Student: A tyrosine on one of the target's helices lies against two turns of a binder helix. What surrounds it in this CinA C-terminal domain-containing protein from unclassified Candidatus Omnitrophota?

The target sequence: MSKTKELFSLLKKEKKTVALCESVTAGLVSYLLTRFSGASQIFKLGTAAYSLEAKNKLFGIPQKKLKETQGVSEGIARILAEKIRKLINSDIGASIVGFAGPKAKRGMKGVIFVGFSDKNKTVVKKIKLKGERNTIRKKAALLLIEFILENLKQ

The starting minibinder, 77 residues long: MTAKEVLNMLIDALFDAADAPTIEQQIAIHEEKIAKGEAEYAKLKAGEYDEEEEELLEIIKGLLSFIKGKLEALKAQ

Predicted structure:
């Protein structure tokens, strides 16, 4: 929660706008960031692209690539962050995809990719989180907030 | 329920509704959890709470409003 306020304050101070593409976190980060007064000045768009169909239709990611990755990879996170940024012409695009369980390929439960994109770079971080499905999703939301904050401070 | 428990319940409702296969199931989850969340929020606001709990209550209030917005959008389809 304090990290969310820090991120909001920094975005306002820097006059930077953000767009989010959330999958595994289902819009929680968008809520957390927009609960502050004046959020419309920095928050341009949040979408919950939960299904493979949504990723295909909203962002034009080929169905073959989505099937091969199940919508979860470094490449998918990169594409989503870049495309959401360009779609709404925000300063920052960010994305989160991952496997929260309970079912996942061997070793993949809790694997999360977070993406950050601005005019200069697109970066992705991979991390594996532990816990039950909704615990992983809560941790993943915090991870995205921290990742955006980290990249803004650079 | 404590403020932390109410917050976690509402976050779980957001996730569980996202997992639901039909619009009807999504609506049912939101309606149930909004009703319980509002009742628990009212109990907590009527009692004594410290500064940390006050911040949690503000987050809970906002999350209830956010979920109500989602419910309205689902019903308008």
């Amino acid at each position: 929660m304090s990290k969310t306020k820090e991120l909001f304050s920094l975005l306002k101070k820097e006059k930077k706008t953000v767009a989010l593409c959330e999958s595994v976190t289902a819009g929680l980060v968008s809520y957390l960031l927009t609960r502050f007064s004046g959020a419309s000045q920095i928050f341009k768009l949040g979408t919950a692209a939960y299904s493979l169909e949504a990723k295909n239709k909203l962002f034009g990611i080929p169905q073959k690539k989505l099937k091969e990755t199940q919508g979860v990879s470094e490449g998918i996170a990169r594409i989503l962050a870049e495309k959401i940024r360009k779609l709404i012409n925000s300063d920052i695009g960010a994305s989160i995809v991952g496997f929260a369980g309970p079912k996942a390929k061997r070793g993949m439960k809790g694997v999360i990719f977070v993406g950050f994109s601005d005019k200069n770079k697109t970066v992705v971080k991979k991390i594996k989180l532990k816990g039950e499905r909704n615990t992983i999703r809560k941790k993943a939301a915090l991870l995205l907030i921290e990742f955006i904050l980290e990249n803004l401070k650079q | 329920m404590t403020a932390k428990e109410v917050l976690n319940m509402l976050i779980d409702a957001l996730f569980d509704a996202a997992d639901a296969p039909t619009i009807e199931q999504q609506i049912a989850i939101h309606e149930e959890k909004i009703a319980k969340g509002e009742a628990e929020y009212a109990k907590l606001k009527a009692g004594e709470y410290d500064e940390e709990e006050e911040e949690l209550l503000e987050i809970i209030k906002g999350l209830l409003s956010f979920i109500k917005g989602k419910l309205e959008a689902l019903k308008a389809q």

Tutor: That tyrosine is target Y31, which, with nearby R35, meets the binder's third helix. The binder's first helix covers target L28 and a polar, positively charged patch of R133, N134, R137 and K138. Nothing here is measured: the structures are predicted, and every effect on binding is a computed judgment of the modelled interface.

Student: The first round makes the binder replacement F66W, where phenylalanine in helix 3 rests on target Y31. What happens?

Tutor: It ranks higher and becomes the working design. W66 keeps Y31 and also reaches target S30, so the broader ring probably covers more of that helix.

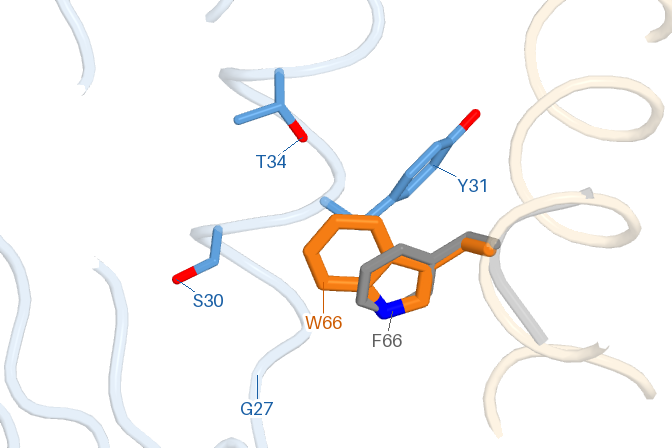
F66W beside target S30 and Y31, with the old side chain gray, the new one orange and target residues blue. Each close-up shows one of several predicted models, with close polar atoms joined by dashes; some don't hold up in repeat predictions, and the text doesn't count them.

Student: Next is N8W+L14V+D16Q+W66V. N8 and D16 hydrogen-bond to target K138 and N134 respectively, L14 touches target L28, and W66 covers target S30 and Y31.

Tutor: That ranks far lower, with no reliable placement on the target. Both valines remove nonpolar bulk, and the other replacements disturb hydrogen bonds, so several causes are plausible.

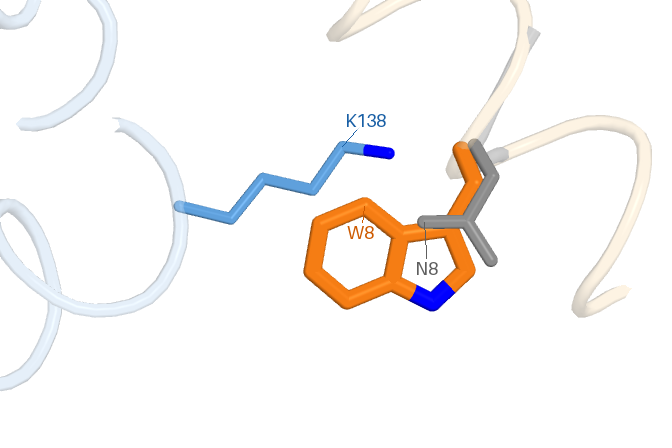
N8W near target K138, overlaid on the earlier pose.

Student: And L14V+F15L+D16E+I59L? Besides L14 and D16, this involves F15, nestled among target T25, A26, L28, N134, R137 and K138, and I59, against target Y31 and R35.

Tutor: Far lower, and the binder's position is uncertain. Leucine may fill the space around F15 less well than a flat ring, though that replacement isn't isolated.

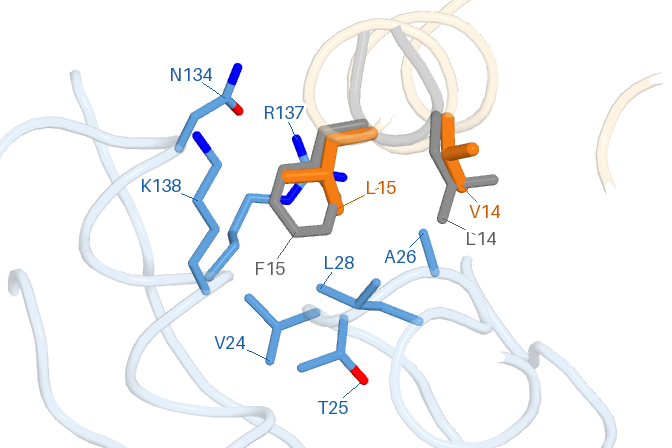
F15L and L14V with target T25, A26, L28 and R137.

Student: What about K70L alone? The helix 3 lysine only grazes target A26.

Tutor: It ranks far lower. L70 makes no lasting contact with the target, and losing so faint a touch hardly explains the size of the drop.

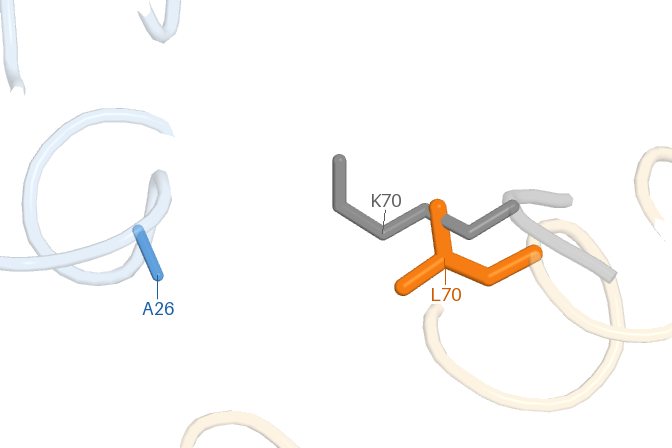
K70L near target A26.

Student: Then comes N8D+E58D+I60A. N8 hydrogen-bonds to target K138, E58 brushes target Y31, and I60 has no persistent partner on the target.

Tutor: This ranks higher, and all three enter the working design. D8 forms a salt bridge with K138, while D58 still brushes Y31 and A60 stays clear. Adding negative charge beside a lysine is the likeliest reason, but the three share the result.

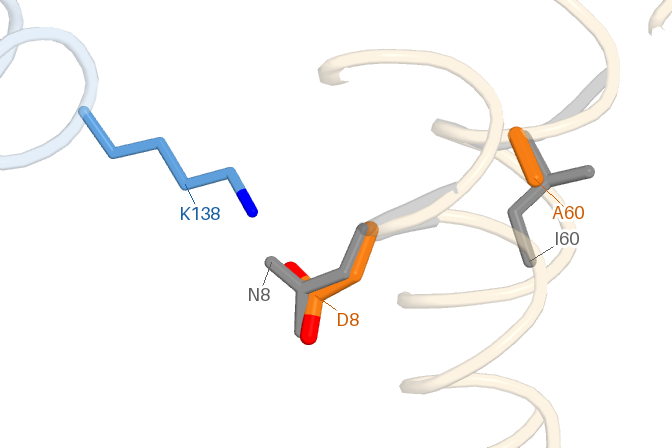
N8D and I60A, with target K138.

Student: How does A20Q+I59L+W66F fare? A20 is in a loop, off the interface. I59 meets target R35 and hydrogen-bonds to target Y31 through backbone, and W66 lies on target S30 and Y31.

Tutor: It falls far lower. Q20 stays off the target, L59 keeps the same partners, and binder F15 gains a backbone hydrogen bond to target R137. F66 touches target G27 and Y31 but loses S30. Undoing the first round probably contributes.

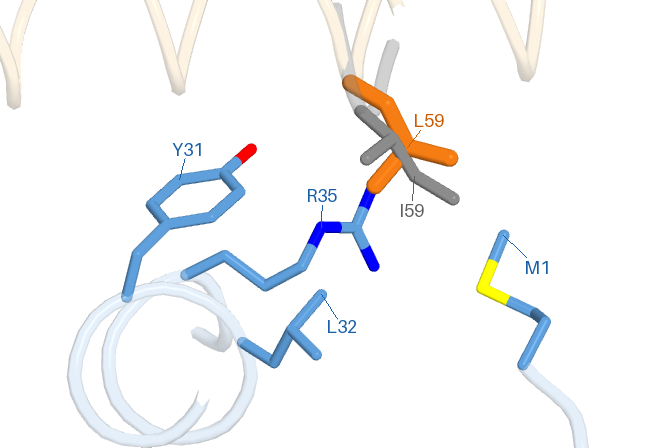
I59L beside target Y31, L32 and R35.

Student: Take L14E+G62A+E72A. L14 leans on target L28, G62 skims target Y31, and E72 has no regular target contact.

Tutor: The variant ranks far lower and has no dependable pose. Glutamate puts a charge against a leucine, which is probably costly, and even alanine at 62 might crowd Y31.

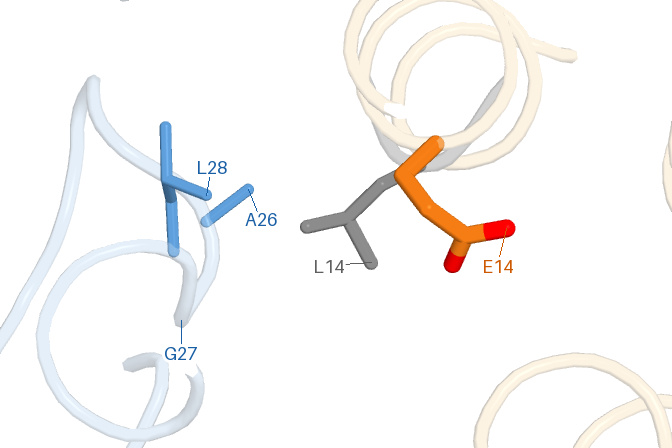
L14E beside target A26, G27 and L28.

Student: What of D12T+F15E+E55Y+I59V? D12 hydrogen-bonds to target N134 and pairs with target K138, while E55 grazes target R35. F15 and I59 sit as before.

Tutor: Far lower, without a trustworthy complex. Threonine cannot make the salt bridge, and glutamate at 15, despite the positive charges nearby, would be a poor partner for target A26 and L28. Either could matter.

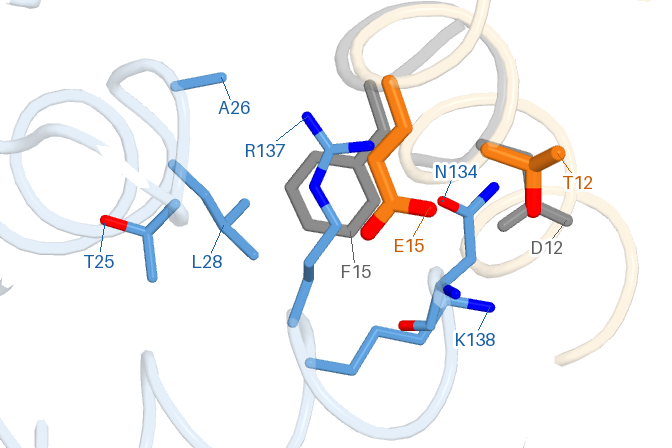
F15E and D12T with target L28, N134, R137 and K138, overlaid on the earlier pose.

Student: Now F15L+D19V+I59D+G62V. F15 fills its niche, I59 and G62 lie by target Y31, and D19 hydrogen-bonds to target Y50 and forms salt bridges with target R133 and R137.

Tutor: It ranks far lower, and no clear binding position emerges. Valine cannot pair with arginines, and aspartate removes nonpolar surface at 59, so both contacting helices probably suffer.

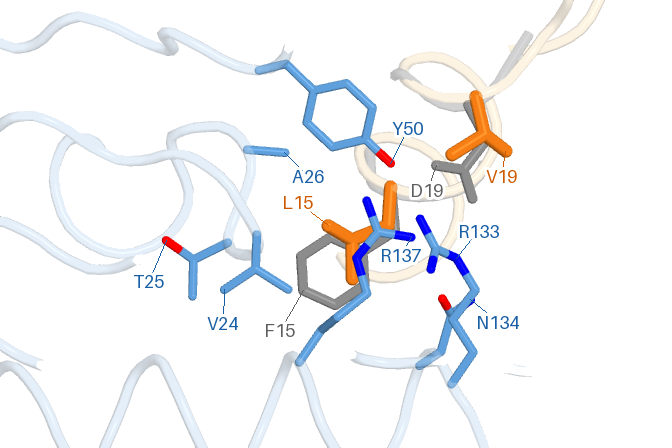
F15L and D19V with target Y50, R133 and R137, overlaid on the earlier pose.

Student: And F15Y+I59K+G62E+L63M? Along with F15, this changes three residues by target Y31, including L63, which lies against it and shares a hydrogen bond through backbone.

Tutor: The ranking is far lower and the pose unresolved. Tyrosine's hydroxyl may not fit at 15, but new charges beside Y31 could equally be responsible.

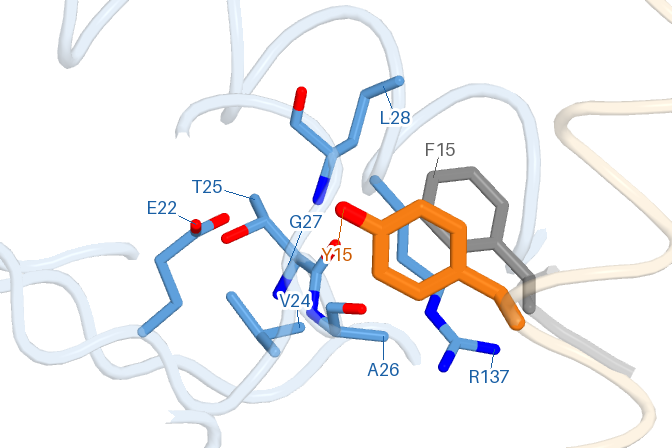
F15Y among target T25, A26, L28 and R137, overlaid on the earlier pose.

Student: What does E55Y do by itself? The helix 3 glutamate makes only glancing contact with target R35.

Tutor: It ranks far lower. Y55 brushes target K5 instead, and binder F15 loses its contact with target A26. Perhaps the glutamate's attraction to R35 helps seat the binder, though these small changes don't fully explain the drop.

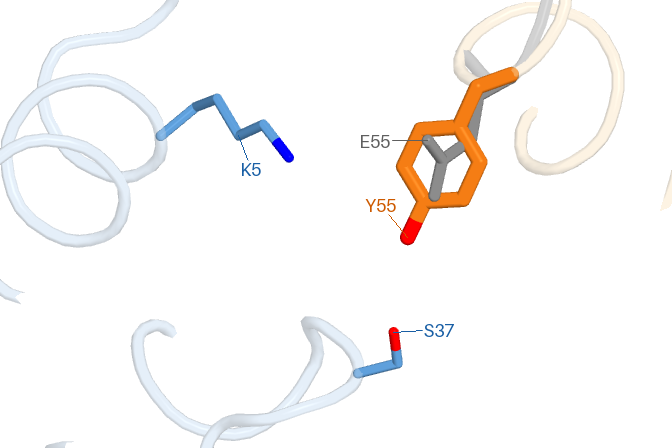
E55Y near target K5 and S37, with the old binder overlaid on the new pose.

Student: Consider F15L+I59A+L63N. F15 sits between target L28 and R137, and the other two lie along target Y31.

Tutor: That comes out far lower, with no convincing placement. All three reduce nonpolar surface, which plausibly loosens the fit of both helices.

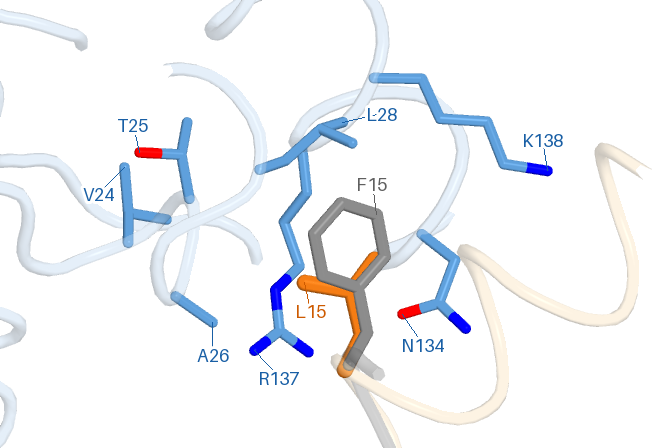
F15L among target T25, A26, L28 and R137, overlaid on the earlier pose.

Student: Next, D16N+H30F+L44A+L64I. D16 hydrogen-bonds to target N134. Binder H30 and L44 in helix 2, and L64 in helix 3, make no sustained target contact.

Tutor: It ranks higher, so the working design takes all four. N16 keeps the bond to N134, suggesting that it needs no charge, and binder F15 gains a backbone hydrogen bond to target R137. The other three remain off the target and might act through the binder's fold. No single replacement can take the credit.

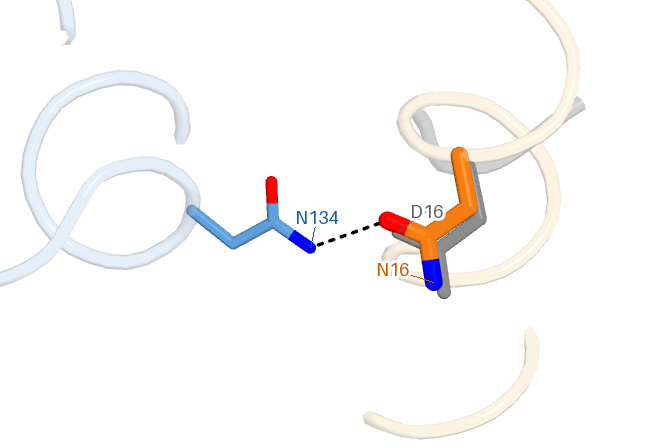
D16N beside target N134.

Student: What about I11V+D12T+F15D+A18Y, all in helix 1? I11 touches target L28 and K138, D12 engages target N134 and K138, F15 occupies its niche, and A18 now rests on target Y50.

Tutor: Far lower, with the binder's placement in doubt. The helix gives up a ring and an acid at their contact points, and tyrosine may be too bulky at 18. Their effects can't be separated.

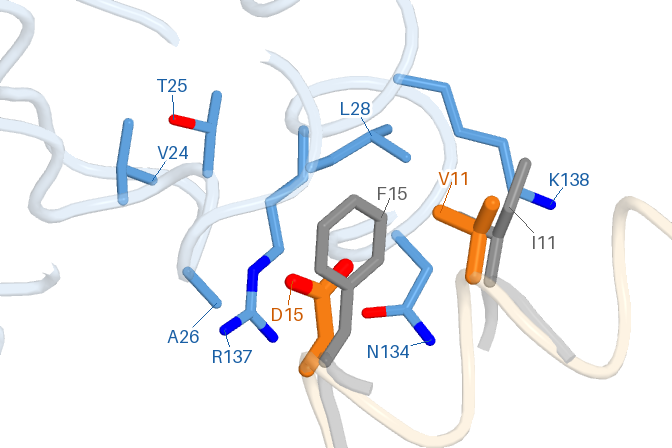
F15D and I11V with target L28, R137 and K138, overlaid on the earlier pose.

Student: And D12W+N16E+D58P? D12 and N16 both hydrogen-bond to target N134, D12 also pairs with target K138, and D58 skims target Y31 and R35.

Tutor: This ranks far lower and yields no credible pose. Tryptophan cannot replace the charge pairing, and proline tends to break helices, so the damage may involve both interface and fold.

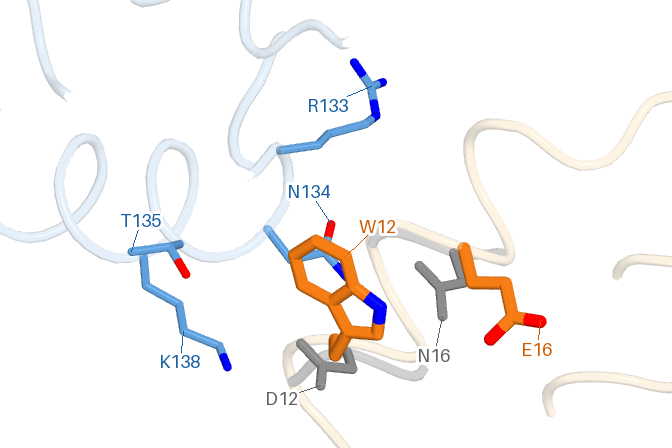
D12W and N16E near target N134 and K138, overlaid on the earlier pose.

Student: Then D8Q on its own, at the salt bridge to target K138?

Tutor: It ranks far lower, and the complex is no longer predicted with confidence. That supports aspartate here. Yet neutral asparagine allowed a pose in earlier designs, so glutamine's extra length may matter along with the lost charge.

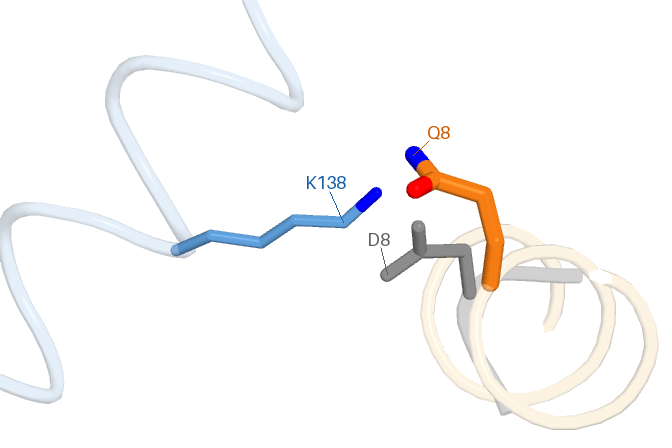
D8Q near target K138, overlaid on the earlier pose.

Student: How about D12Q+D19F+L63F+W66T? The aspartates pair with target K138, R133 and R137, and L63 and W66 lie on target Y31.

Tutor: Far lower, with no settled arrangement. Removing both acids likely leaves the positive patch poorly matched, while threonine gives up the broad ring at 66.

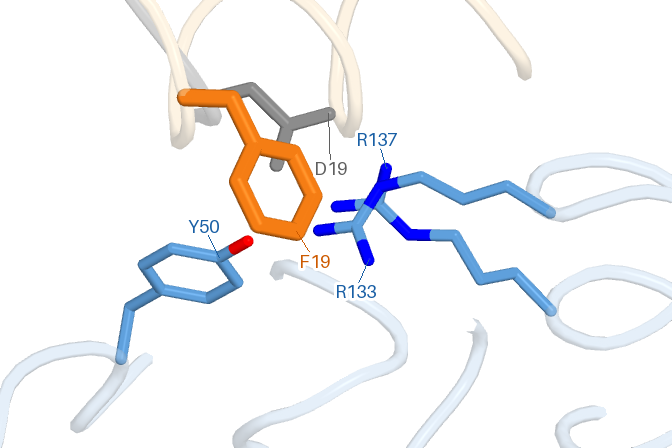
D19F with target Y50, R133 and R137, overlaid on the earlier pose.

Student: Take D58E+I59L+W66F+K70R. D58 and I59 lie by target Y31 and R35, W66 covers target S30 and Y31, and K70 now has no consistent target contact.

Tutor: These conservative replacements together rank far lower. E58 grazes only Y31, and R70 just reaches target A26 and G27. L59 keeps R35 and the hydrogen bond but no longer nests against Y31, and F66 loses S30. Thinner coverage of that helix is a plausible cause.

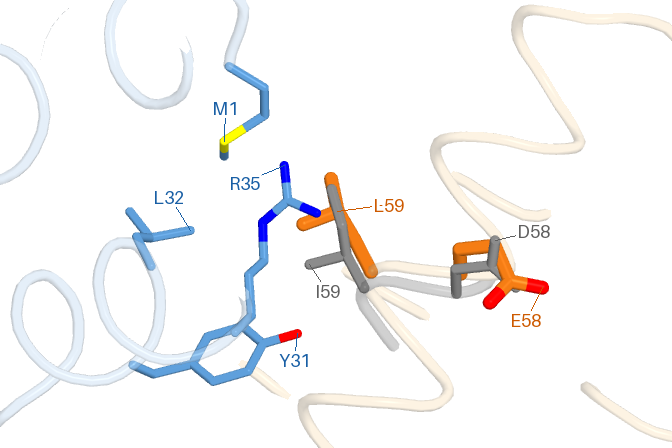
I59L and D58E beside target Y31, L32 and R35.

Student: And D19Y alone, where aspartate links target Y50, R133 and R137?

Tutor: It ranks far lower. Y19 lies against Y50 and R137 and hydrogen-bonds to the backbone of target S23, while binder D12 gains a close contact with target N134. Those additions apparently cannot make up for the lost salt bridges.

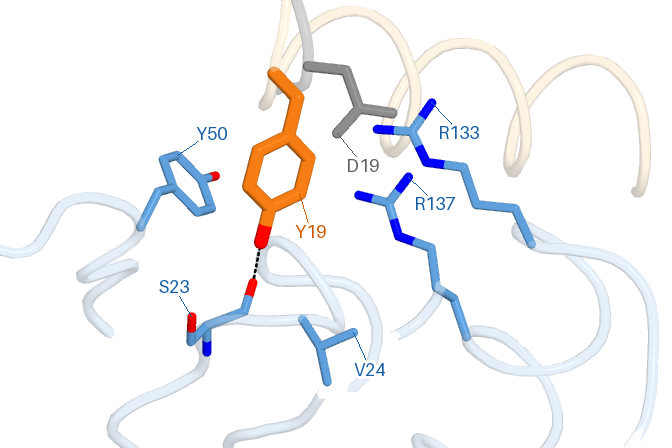
D19Y among target S23, Y50, R133 and R137.

Student: Which design comes out best overall?

Tutor: The one from round 13, carrying N8D+D16N+H30F+L44A+E58D+I60A+L64I+F66W. It ranks far higher than the start, and its predicted interface is confident.

Its sequence: MTAKEVLDMLIDALFNAADAPTIEQQIAIFEEKIAKGEAEYAKAKAGEYDEEEEELLDIAKGLISWIKGKLEALKAQ

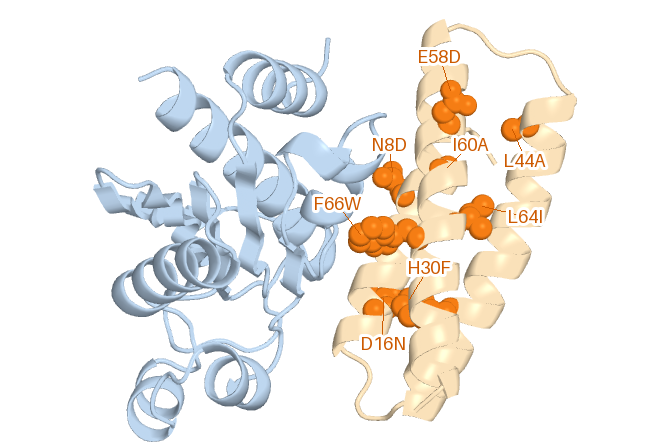
The final complex, with the target pale blue, the binder pale orange and side chains that differ from the start as orange spheres.

Student: So what does this target want from a binder?

Tutor: The predictions favor short acids facing its positive patch: binder D8 and D12 for target K138, and binder D19 for target R133, R137 and Y50. Single replacements support positions 8 and 19. Binder position 16 can be aspartate or asparagine, bonding to target N134.

They also favor nonpolar residues around target L28, namely binder I11, L14 and the central F15, with a small A18 against target Y50. On helix 3, binder I59, L63 and W66 cover target Y31 and its neighbors. Tryptophan over phenylalanine at 66 is directly supported, whereas the nonpolar preferences elsewhere rest on contacts and combined replacements.

The predictions argue against trading those acids for longer neutral or aromatic residues, and against shrinking the nonpolar contacts or putting charges in their place. Avoid assuming that the rim is free to change, too: the charged binder residues E55 and K70 scarcely meet the target, yet putting tyrosine at 55 or leucine at 70 sharply lowers predicted binding.